# A helical minibinder against a bacterial D-glutamate cyclase-like protein

## The target surface

The binder covers a patch made mostly of loops on a bacterial D-glutamate cyclase-like C-terminal domain-containing protein. A glycine-rich loop carrying leucine, threonine and acidic side chains runs through the site, with a tryptophan- and lysine-bearing loop, a tyrosine and an arginine nearby. The 67-residue minibinder meets this surface mainly with helices 1 and 3.

Target sequence: MNTHRSIEKIVLQNDTRNISSLENFLKPNFINSAAKIILKNKGTVFITTGFYIVYAKASETDGPPGAIALGNALKKIGYKVVYVTDKWSIEILKGMTSDTIIDFPIHDHENSKEFAINLINELKPSVSISIERASLMEDGTYRNWKSQDISQYNAKLDYIFRNTSNTIGIGDGGNEIGMGNLFNEIKKTDGLPDKPAVTKVDELIVSSCSNWGAFGLICSISEIKSVNLLPSLNSAKNLIKKSVDLGAVEGLTGEKKYAVDGRDLDEDSICLNNLHEYLKNKSIL

Starting binder: MAWKEIKKIAWKIYRNEATIETIKELAEINKKHGAVVAAEHLIHVLRESKDPKDQELAKELEKLLKE

Here is the predicted structure of the unmutated complex.
């Protein structure tokens, strides 16, 4: 009986981008390590997400559902959640939560750094979490998974993570905030971006889909707290549908579909179902 | 149906496994179903690739979409 598959193995299932090759370069329990950062640092949590798909002129479905699920879980255990995104994702998030959402302007590096520092000083986040946000590259640009330059469409949210502590990044492609932790390893890995991300975080979560990395984090927090904080399968499907109804697109094709990275809702839900089984096997209902 | 075939094509393109047959399939799906967003998105993925094969596929796809 193989009932002891780790949370890390569950969120790295069905990998389509060779991100799972990076697992051995992280702590064995990297999701648990991220959960501990959160639980040791009560207060206000910044959650940033949103990845713009240029030709679709819309943000993709990987990011917002995971961000909202994580924020809802954290509120249940006493955290205040503030979302930080840019103009391309803000209307999607506004329709998915009543929590505070900050519109981070798309601007040059110096003004973006100033905005980030002022935001940090005003709101004083105890933890900052990035889910599926394009990272700064070595050359000062922002790039998608195929190394296309998307800098003019991407707020420089890195400056939050570069100017505060207790930071967590969640990604699935090697181009997201936090992947700077594995800069050299990504650079050497076939199938991952040849211009790797440079922004580092205190704990990096890699997953086969960034929404799943967020669910893995919720699962680890749930295990530590002995209370199931995961969304239900239907609730998670509804978050994806809602994001699409609000304008998000499926990121692989740019089409308005109830799907994430080419996976329909039933295919996508297998990971979350396995996380629920993980908690059930530990008698956490 | 067209969605299932479009996502297979998209993964081939993203993995640098696309062939001339791949882009002919995409062009045909665009003719039948109007997959304009996917076709234009995937042209940009091919065009911006470092693999010269993919850049040539982008040129051929542009040609097929005009027919």
């Amino acid at each position: 009986m193989n009932t002891h598959r780790s949370i890390e193995k569950i969120v790295l299932q069905n990998d389509t981008r060779n991100i799972s090759s990076l697992e051995n370069f992280l702590k064995p329990n990297f999701i648990n390590s991220a959960a501990k950062i959160i639980l040791k640092n009560k207060g206000t949590v910044f959650i940033t997400t949103g990845f713009y798909i240029v030709y679709a002129k819309a943000s993709e479905t990987d990011g917002p559902p995971g961000a909202i699920a994580l924020g809802n879980a954290l509120k249940k255990i006493g955290y205040k959640v503030v979302y930080v995104t840019d103009k391309w994702s803000i209307e999607i998030l506004k329709g998915m939560t009543s929590d505070t959402i900050i519109d981070f302007p798309i601007h040059d590096h110096e003004n973006s750094k100033e905005f980030a520092i002022n935001l940090i000083n005003e709101l004083k986040p105890s933890v900052s979490i990035s889910i599926e946000r394009a990272s700064l590259m070595e050359d000062g640009t922002y790039r998608n998974w195929k190394s296309q330059d998307i800098s003019q469409y991407n707020a420089k949210l890195d400056y939050i993570f570069r100017n505060t502590s207790n930071t967590i990044g969640i990604g699935d492609g090697g181009n997201e905030i936090g992947m700077g932790n594995l800069f050299n390893e990504i650079k050497k890995t076939d199938g991952l971006p040849d211009k790797p991300a440079v922004t580092k975080v205190d704990e990096l979560i890699v997953s086969s889909c960034s929404n799943w990395g967020a669910f893995g984090l919720i699962c680890s927090i749930s295990e530590i707290k002995s209370v199931n904080l995961l969304p239900s399968l239907n609730s998670a499907k509804n978050l994806i549908k809602k994001s699409v109804d609000l304008g998000a697109v499926e990121g692989l094709t740019g089409e308005k579909k109830y799907a994430v990275d080419g996976r329909d809702l039933d295919e996508d839900s297998i990971c979350l179902n396995n996380l629920h089984e993980y908690l059930k096997n530990k008698s956490i209902l | 149906m067209a969605w299932k075939e479009i996502k297979k094509i998209a993964w081939k393109i993203y993995r640098n496994e696309a062939t001339i047959e791949t882009i002919k399939e995409l062009a045909e799906i665009n003719k039948k179903h109007g997959a304009v967003v996917a076709a234009e998105h995937l042209i940009h993925v091919l065009r911006e690739s470092k693999d010269p094969k993919d850049q040539e596929l982008a040129k051929e796809l542009e040609k097929l979409l005009k027919e």

Every structure and binding outcome here comes from computation, not measurement. Each step makes substitutions in the running best and is compared with it. Substitutions always refer to the binder.

## The loop after helix 3

Step 1 is K50S. Binder K50 forms a salt bridge with target D194 but also sits near the like charge of target K195. The predicted verdict is a gain, and K50S is carried forward. S50 makes no lasting target contact, while binder H41 gains a hydrogen bond to the backbone of target L252 and binder H44 reaches target V54. Relief of repulsion may outweigh the lost salt bridge.

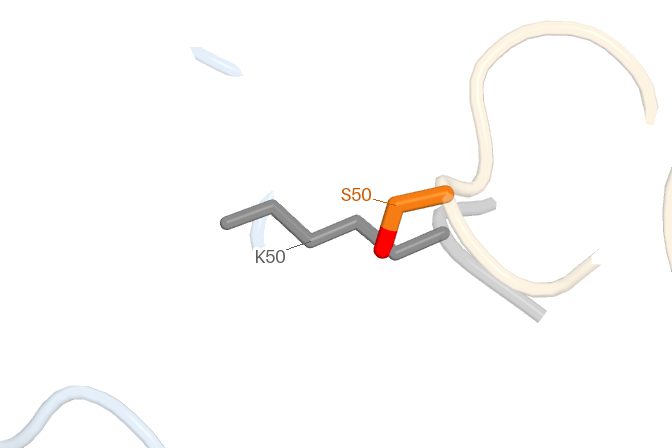
K50S, with the old binder laid onto the new pose and the old side chain gray, the new one orange and no target residue (blue in other close-ups) near enough to draw. These views use one predicted model apiece and draw its polar contacts as dashes; only those that persist from model to model count as bonds in the text.

## Position 38 and the E255 edge

Step 2 is A35M/A38V. Binder A35, in a loop, has no regular target contact, and A38 in helix 3 rests against target E255. In this binder, the pair reduces predicted binding and is dropped. M35 only grazes E255, and V38 touches target T253 and E255. Binder V37 loses E255, and binder E40 loses a hydrogen bond to target Y55. A branched side chain at 38 may crowd this edge, though A35M could also contribute.

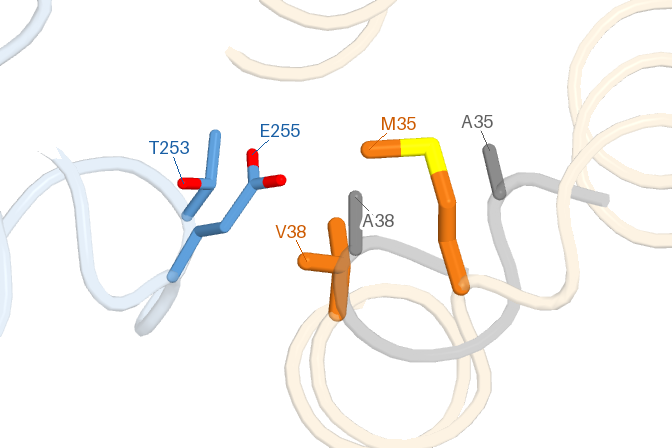
A35M/A38V beside target T253 and E255.

Step 3 is W11Y/A38T. Binder W11 in helix 1 lies across target T16, R17 and L252, and A38 sits against target E255. The takeaway is that predicted binding deteriorates sharply, so neither is kept. The variant has no reliable placement, leaving no contacts to read. A smaller ring at 11 and a branched side chain at 38 are both plausible causes.

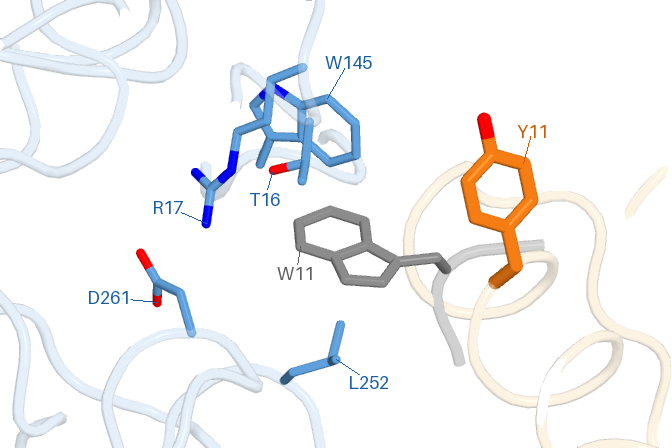
W11Y laid onto the earlier pose, among target T16, R17, W145, L252 and D261.

Step 4 is N16G/A38D. Binder N16, in the loop after helix 1, hydrogen-bonds to target K146, while A38 still meets target E255. Introduced into the binder, the pair gives a predicted affinity that is severely compromised, and it is discarded. No dependable pose emerges. Aspartate would bring negative charge beside E255, and glycine removes the amide side chain near K146, so either could be responsible.

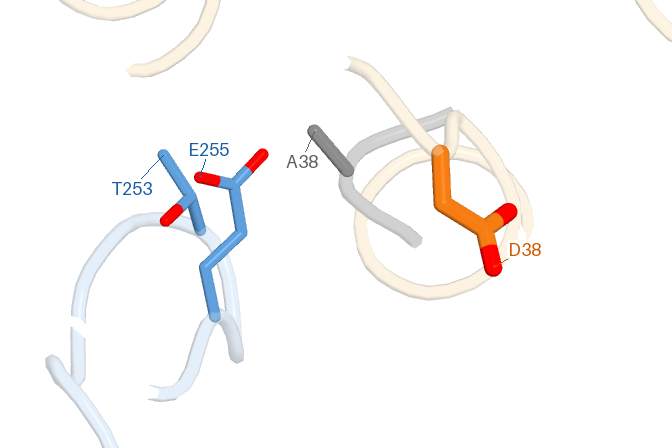
A38D laid onto the earlier pose, next to target T253 and E255.

Step 5 is A38G/H44Y, both in helix 3. Binder A38 touches target E255, and H44 lies against target V54 and Y55 while hydrogen-bonding to target Q148. The predicted verdict is a gain, and both join the running best. G38 hydrogen-bonds to E255 through its backbone. Y44 retains the histidine's contacts and also leans on Q148. Binder W3 gains a hydrogen bond to target T253, although binder K7 loses its salt bridge to target E267. Glycine may let the helix settle closer while the larger ring covers more surface, but their shares cannot be separated.

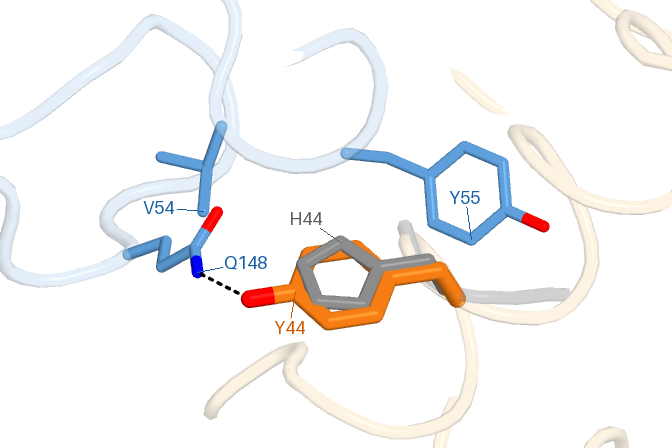
H44Y with target V54, Y55 and Q148.

## The surface around T16, L252 and T253

Step 6 is R15L/L42I. Binder R15 in helix 1 hydrogen-bonds to the backbone of target T16, and L42 in helix 3 just brushes target L252. In this binder, the pair greatly reduces predicted binding and is not retained. The variant cannot be placed with confidence. Leucine has no side-chain donor to replace the arginine's bond, and isoleucine could disturb the binder's own packing.

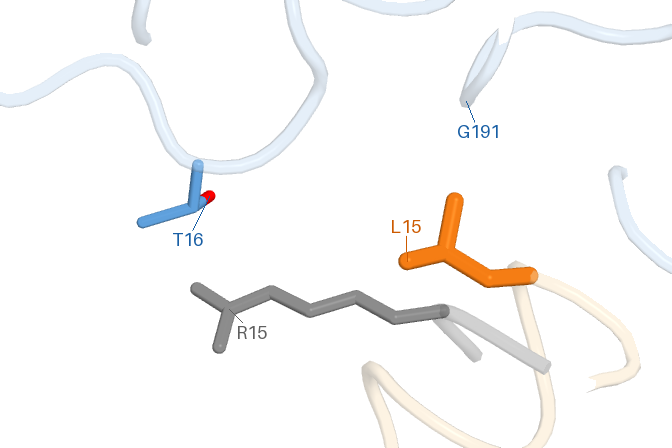
R15L near target T16 and G191.

Step 7 is I6A/E40L. Binder I6 in helix 1 sits on target T253, and E40 in helix 3 lies along target Y55. The takeaway is that predicted binding deteriorates markedly, and the running best stands. A6 no longer reaches the target, L40 still touches Y55, and binder V37 loses target E255. Shortening I6 probably leaves a gap over T253, though removing the charge at 40 may matter too.

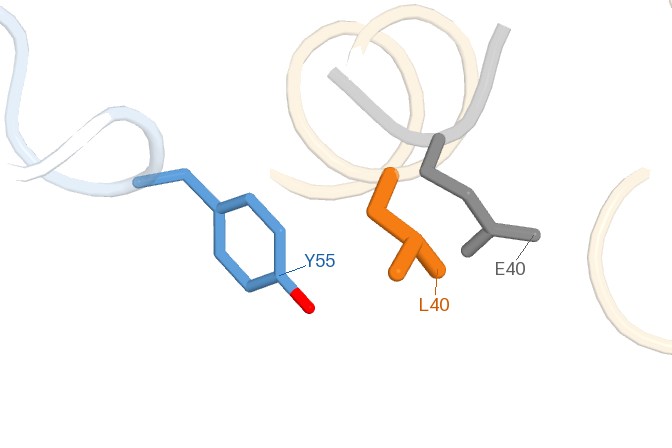
E40L beside target Y55.

Step 8 is W11L/S49T. In the running best, binder W11 spans target T16, W145 and L252, while loop residue S49 grazes target K146. Introduced into the binder, the pair gives a compromised predicted affinity and is set aside. L11 reaches only L252, T49 lightly touches target K146 and Q148, and binder Y44 no longer leans on Q148. Leucine is hydrophobic but seems too small to bridge what the indole covers.

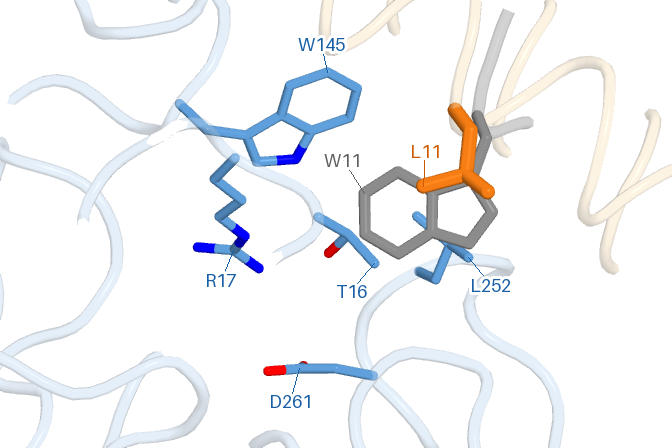
W11L among target T16, R17, W145, L252 and D261.

Step 9 is W11Y/V45Y. Binder W11 spans the same patch, and V45 in helix 3 rests on target K146. The predicted verdict is a large loss, and neither carries forward. Y11 retains only target T16. Y45 contacts target W145, K146 and Q148 and makes hydrogen bonds there, but binder Y14 loses K146, and binder Y44 loses target V54 and its bond to Q148. The new ring at 45 may displace its neighbors while the ring at 11 covers too little.

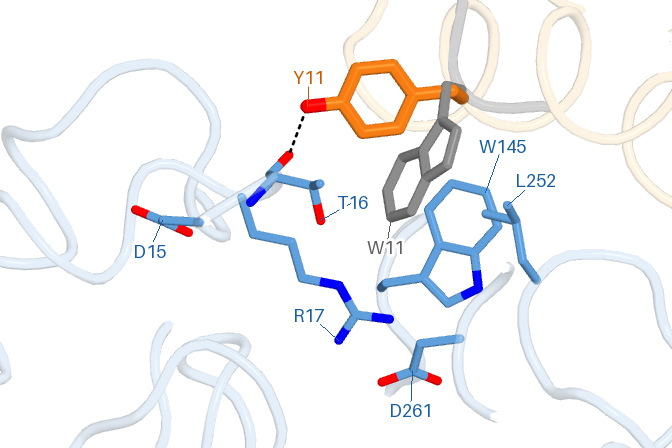
W11Y with target T16, R17, W145 and L252 among the surrounding residues.

Step 10 is A10G/E48H. Binder A10 in helix 1 rests on target L252, and E48 in helix 3 makes only glancing contact with target Q148. In this binder, the pair boosts predicted binding, and both are adopted. G10 only skims target W145 and L252, whereas H48 settles against Q148. Binder I13 now meets W145, and binder Y14 trades target K146 and L252 for contact and a hydrogen bond with target R17. Removing the methyl group may let helix 1 reseat, and histidine offers Q148 a flat face, but neither change is tested alone.

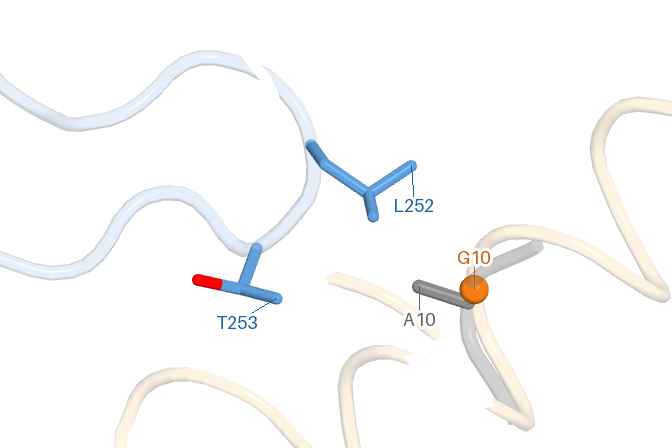
A10G next to target L252 and T253.

## Y55 and the neighboring loops

Step 11 is Y14M/E40H. Binder Y14 in helix 1 lies against target R17 and W145 and hydrogen-bonds to R17, while E40 touches target Y55. The takeaway is that predicted binding deteriorates steeply, so the pair is dropped. M14 keeps both neighbors but lacks the hydrogen bond. H40 touches and hydrogen-bonds to Y55, and binder W11 exchanges R17 for target D261. Weaker anchoring at R17 could contribute, as could the change at 40.

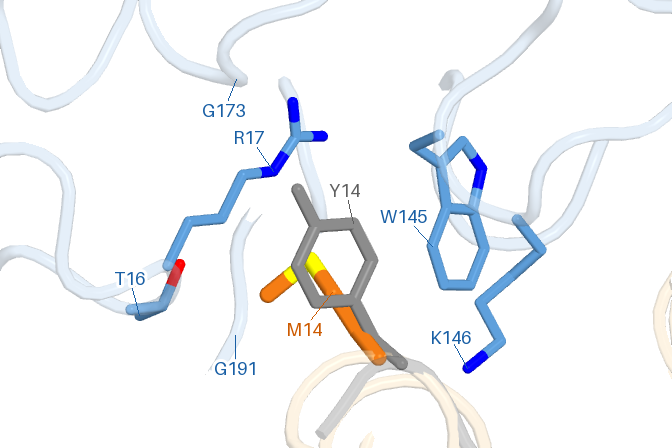
Y14M with target R17, W145, K146 and nearby loop residues.

Step 12 is V36L/E40H. Binder V36, just before helix 3, brushes target E255, and E40 again starts against target Y55. Introduced into the binder, the pair gives a badly compromised predicted affinity and is not kept. The pose shifts, and neither new residue holds a target contact. Binder W3 loses target G262 and its bond to target T253, and binder W11 loses target R17. The disturbance thus appears to reach helix 1.

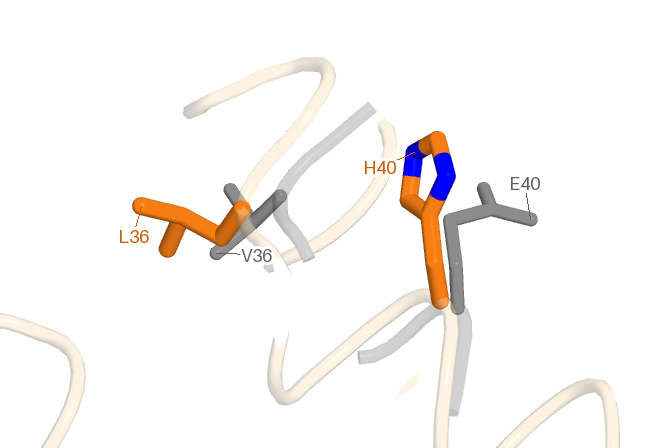
V36L/E40H, with the old binder laid onto the new pose and no target residue near enough to draw.

Step 13 is E40H/E67Q. Binder E40 lies along target Y55, while the C-terminal E67 has no persistent target contact. The predicted verdict is a heavy loss, leaving the running best unchanged. No trustworthy pose is found. Both substitutions remove a negative charge, but position 40 is the likelier cause because it sits at the interface.

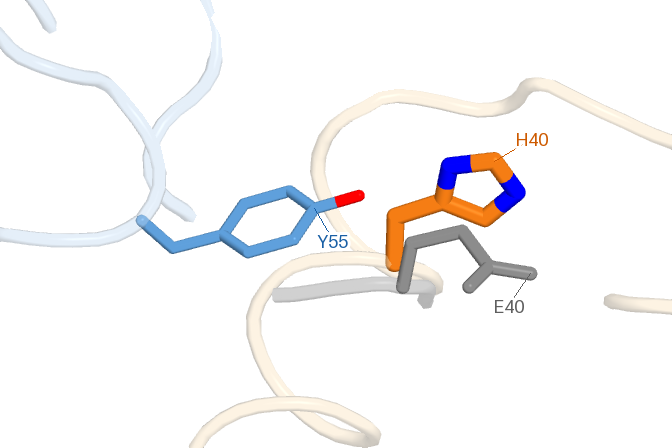
E40H laid onto the earlier pose, beside target Y55.

Step 14 is K7Q/W11S, both in helix 1. Binder K7 touches target G262, hydrogen-bonds to its backbone and again forms a salt bridge with target E267. Binder W11 covers target T16, R17 and L252. In this binder, the pair strongly reduces predicted binding and is discarded. The binder's placement becomes uncertain, plausibly because glutamine cannot form the salt bridge and serine leaves the indole's space empty.

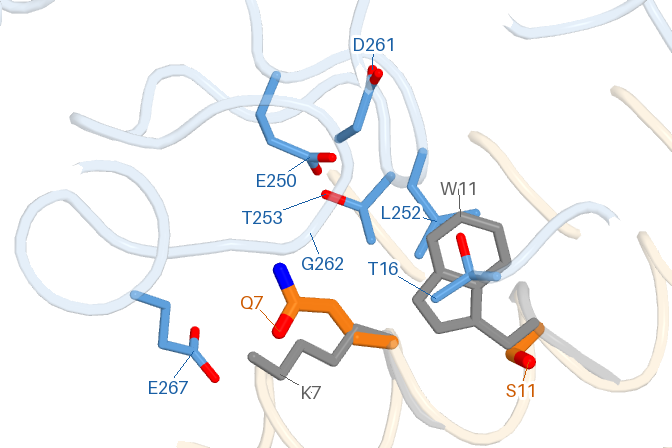
K7Q/W11S laid onto the earlier pose, near target T16, L252, G262 and E267.

Step 15 is V37E/L42V, both in helix 3. Binder V37 rests against target E255, and L42 grazes target L252. The takeaway is that predicted binding deteriorates substantially, and neither is adopted. E37 only brushes target Y55, T253 and E255, and V42 loses touch with the target. Binder I13 loses target W145, and binder S50 loses a hydrogen bond it has acquired to the backbone of target K146. Repulsion from E255 is a reasonable suspect, as is poorer packing around a branched residue at 42.

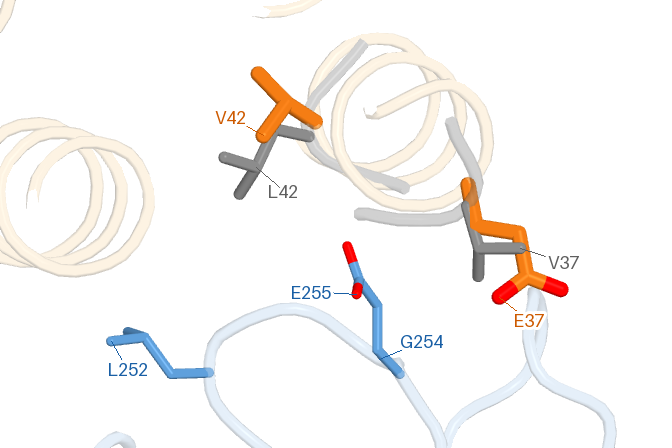
V37E/L42V near target L252, G254 and E255.

Step 16 is R15L/H48N. Binder R15 hydrogen-bonds to the backbone of target T16, and H48 sits against target Q148. Introduced into the binder, the pair gives a predicted affinity that is heavily compromised, and it is dropped. No convincing pose results. R15L has now accompanied large losses with different partners, which points toward the arginine without isolating it.

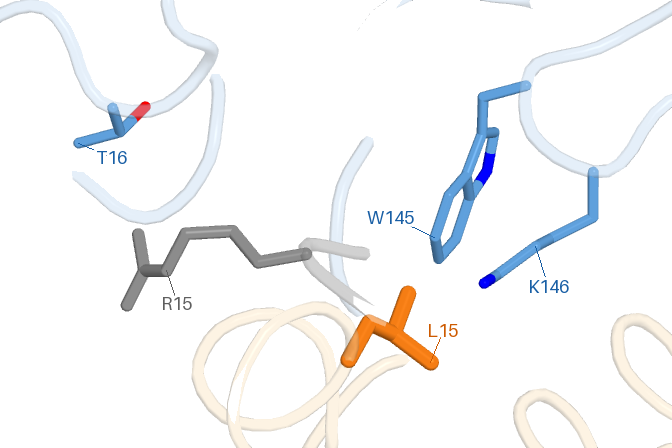
R15L laid onto the earlier pose, near target T16, W145 and K146.

Step 17 is E40H alone, replacing the binder glutamate that lies along target Y55. The predicted verdict is a large loss, and E40 stays. H40 keeps the contact and adds a hydrogen bond to Y55, yet binder W11 loses target R17, and binder I13 and V45 lose target W145. The local contacts do not explain the result, though the distant losses suggest altered seating. E40H could by itself account for steps 11 to 13, so those say little about Y14M, V36L or E67Q.

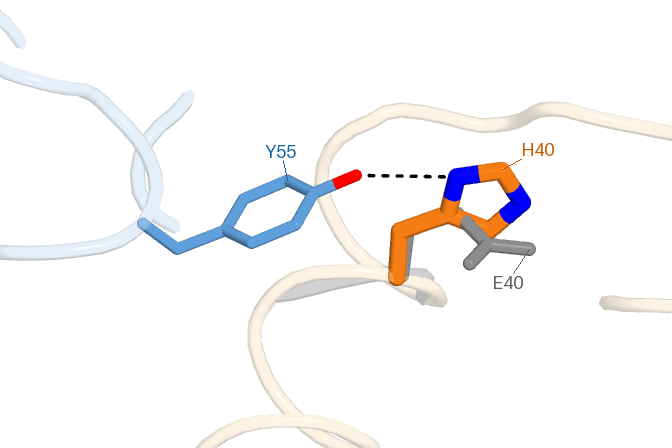
E40H beside target Y55.

## The assembled interface

The best design is the one from step 10, carrying A10G/A38G/H44Y/E48H/K50S. Its predicted binding is far better than the starting binder's, and its interface is modelled with confidence.

Final binder: MAWKEIKKIGWKIYRNEATIETIKELAEINKKHGAVVGAEHLIYVLRHSSDPKDQELAKELEKLLKE

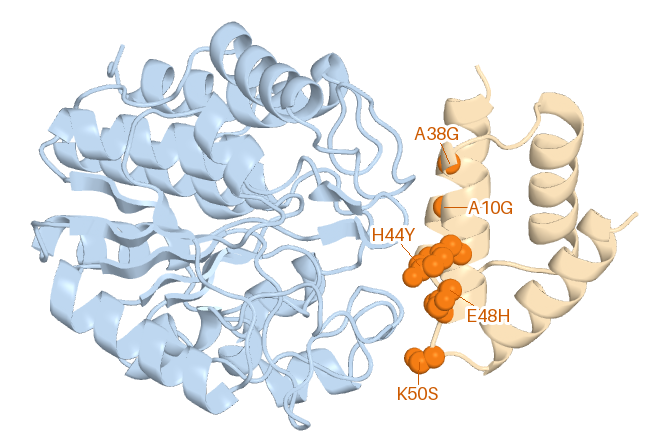
The final complex, with the target pale blue, the binder pale orange and side chains that differ from the start as orange spheres.

## What the target wants

On helix 1, the predictions favor a broad aromatic at 11 across target T16, R17 and L252. Every variant replacing that tryptophan fares worse, though each carries another substitution. Binder W3 and I6 supply hydrophobic cover around target T253, K7 supplies positive charge for target E267, and I13 and Y14 meet target W145. Binder Y14, R15 and N16 offer hydrogen bonds to target R17, T16 and K146, respectively.

On helix 3, the predictions favor valine at 37 beside target E255, glutamate at 40 and histidine at 41 along target Y55, and rings at 44 and 48 against target Q148. Binder V45, S49, S50 and D54 gather around target K146, with D54 forming a salt bridge. Glycine at 10 and 38 appears to suit the close approach to the target's glycine-rich loop, although each arrives with a partner.

The clearest single-substitution lessons are that the predictions favor serine over lysine at 50 and disfavor histidine at 40. More tentatively, they argue against acidic residues at 37 or 38, added bulk at 38 or 45, branching close to the backbone at 42, and loss of the arginine at 15. A new contact seems to help only when the rest of the interface stays well seated.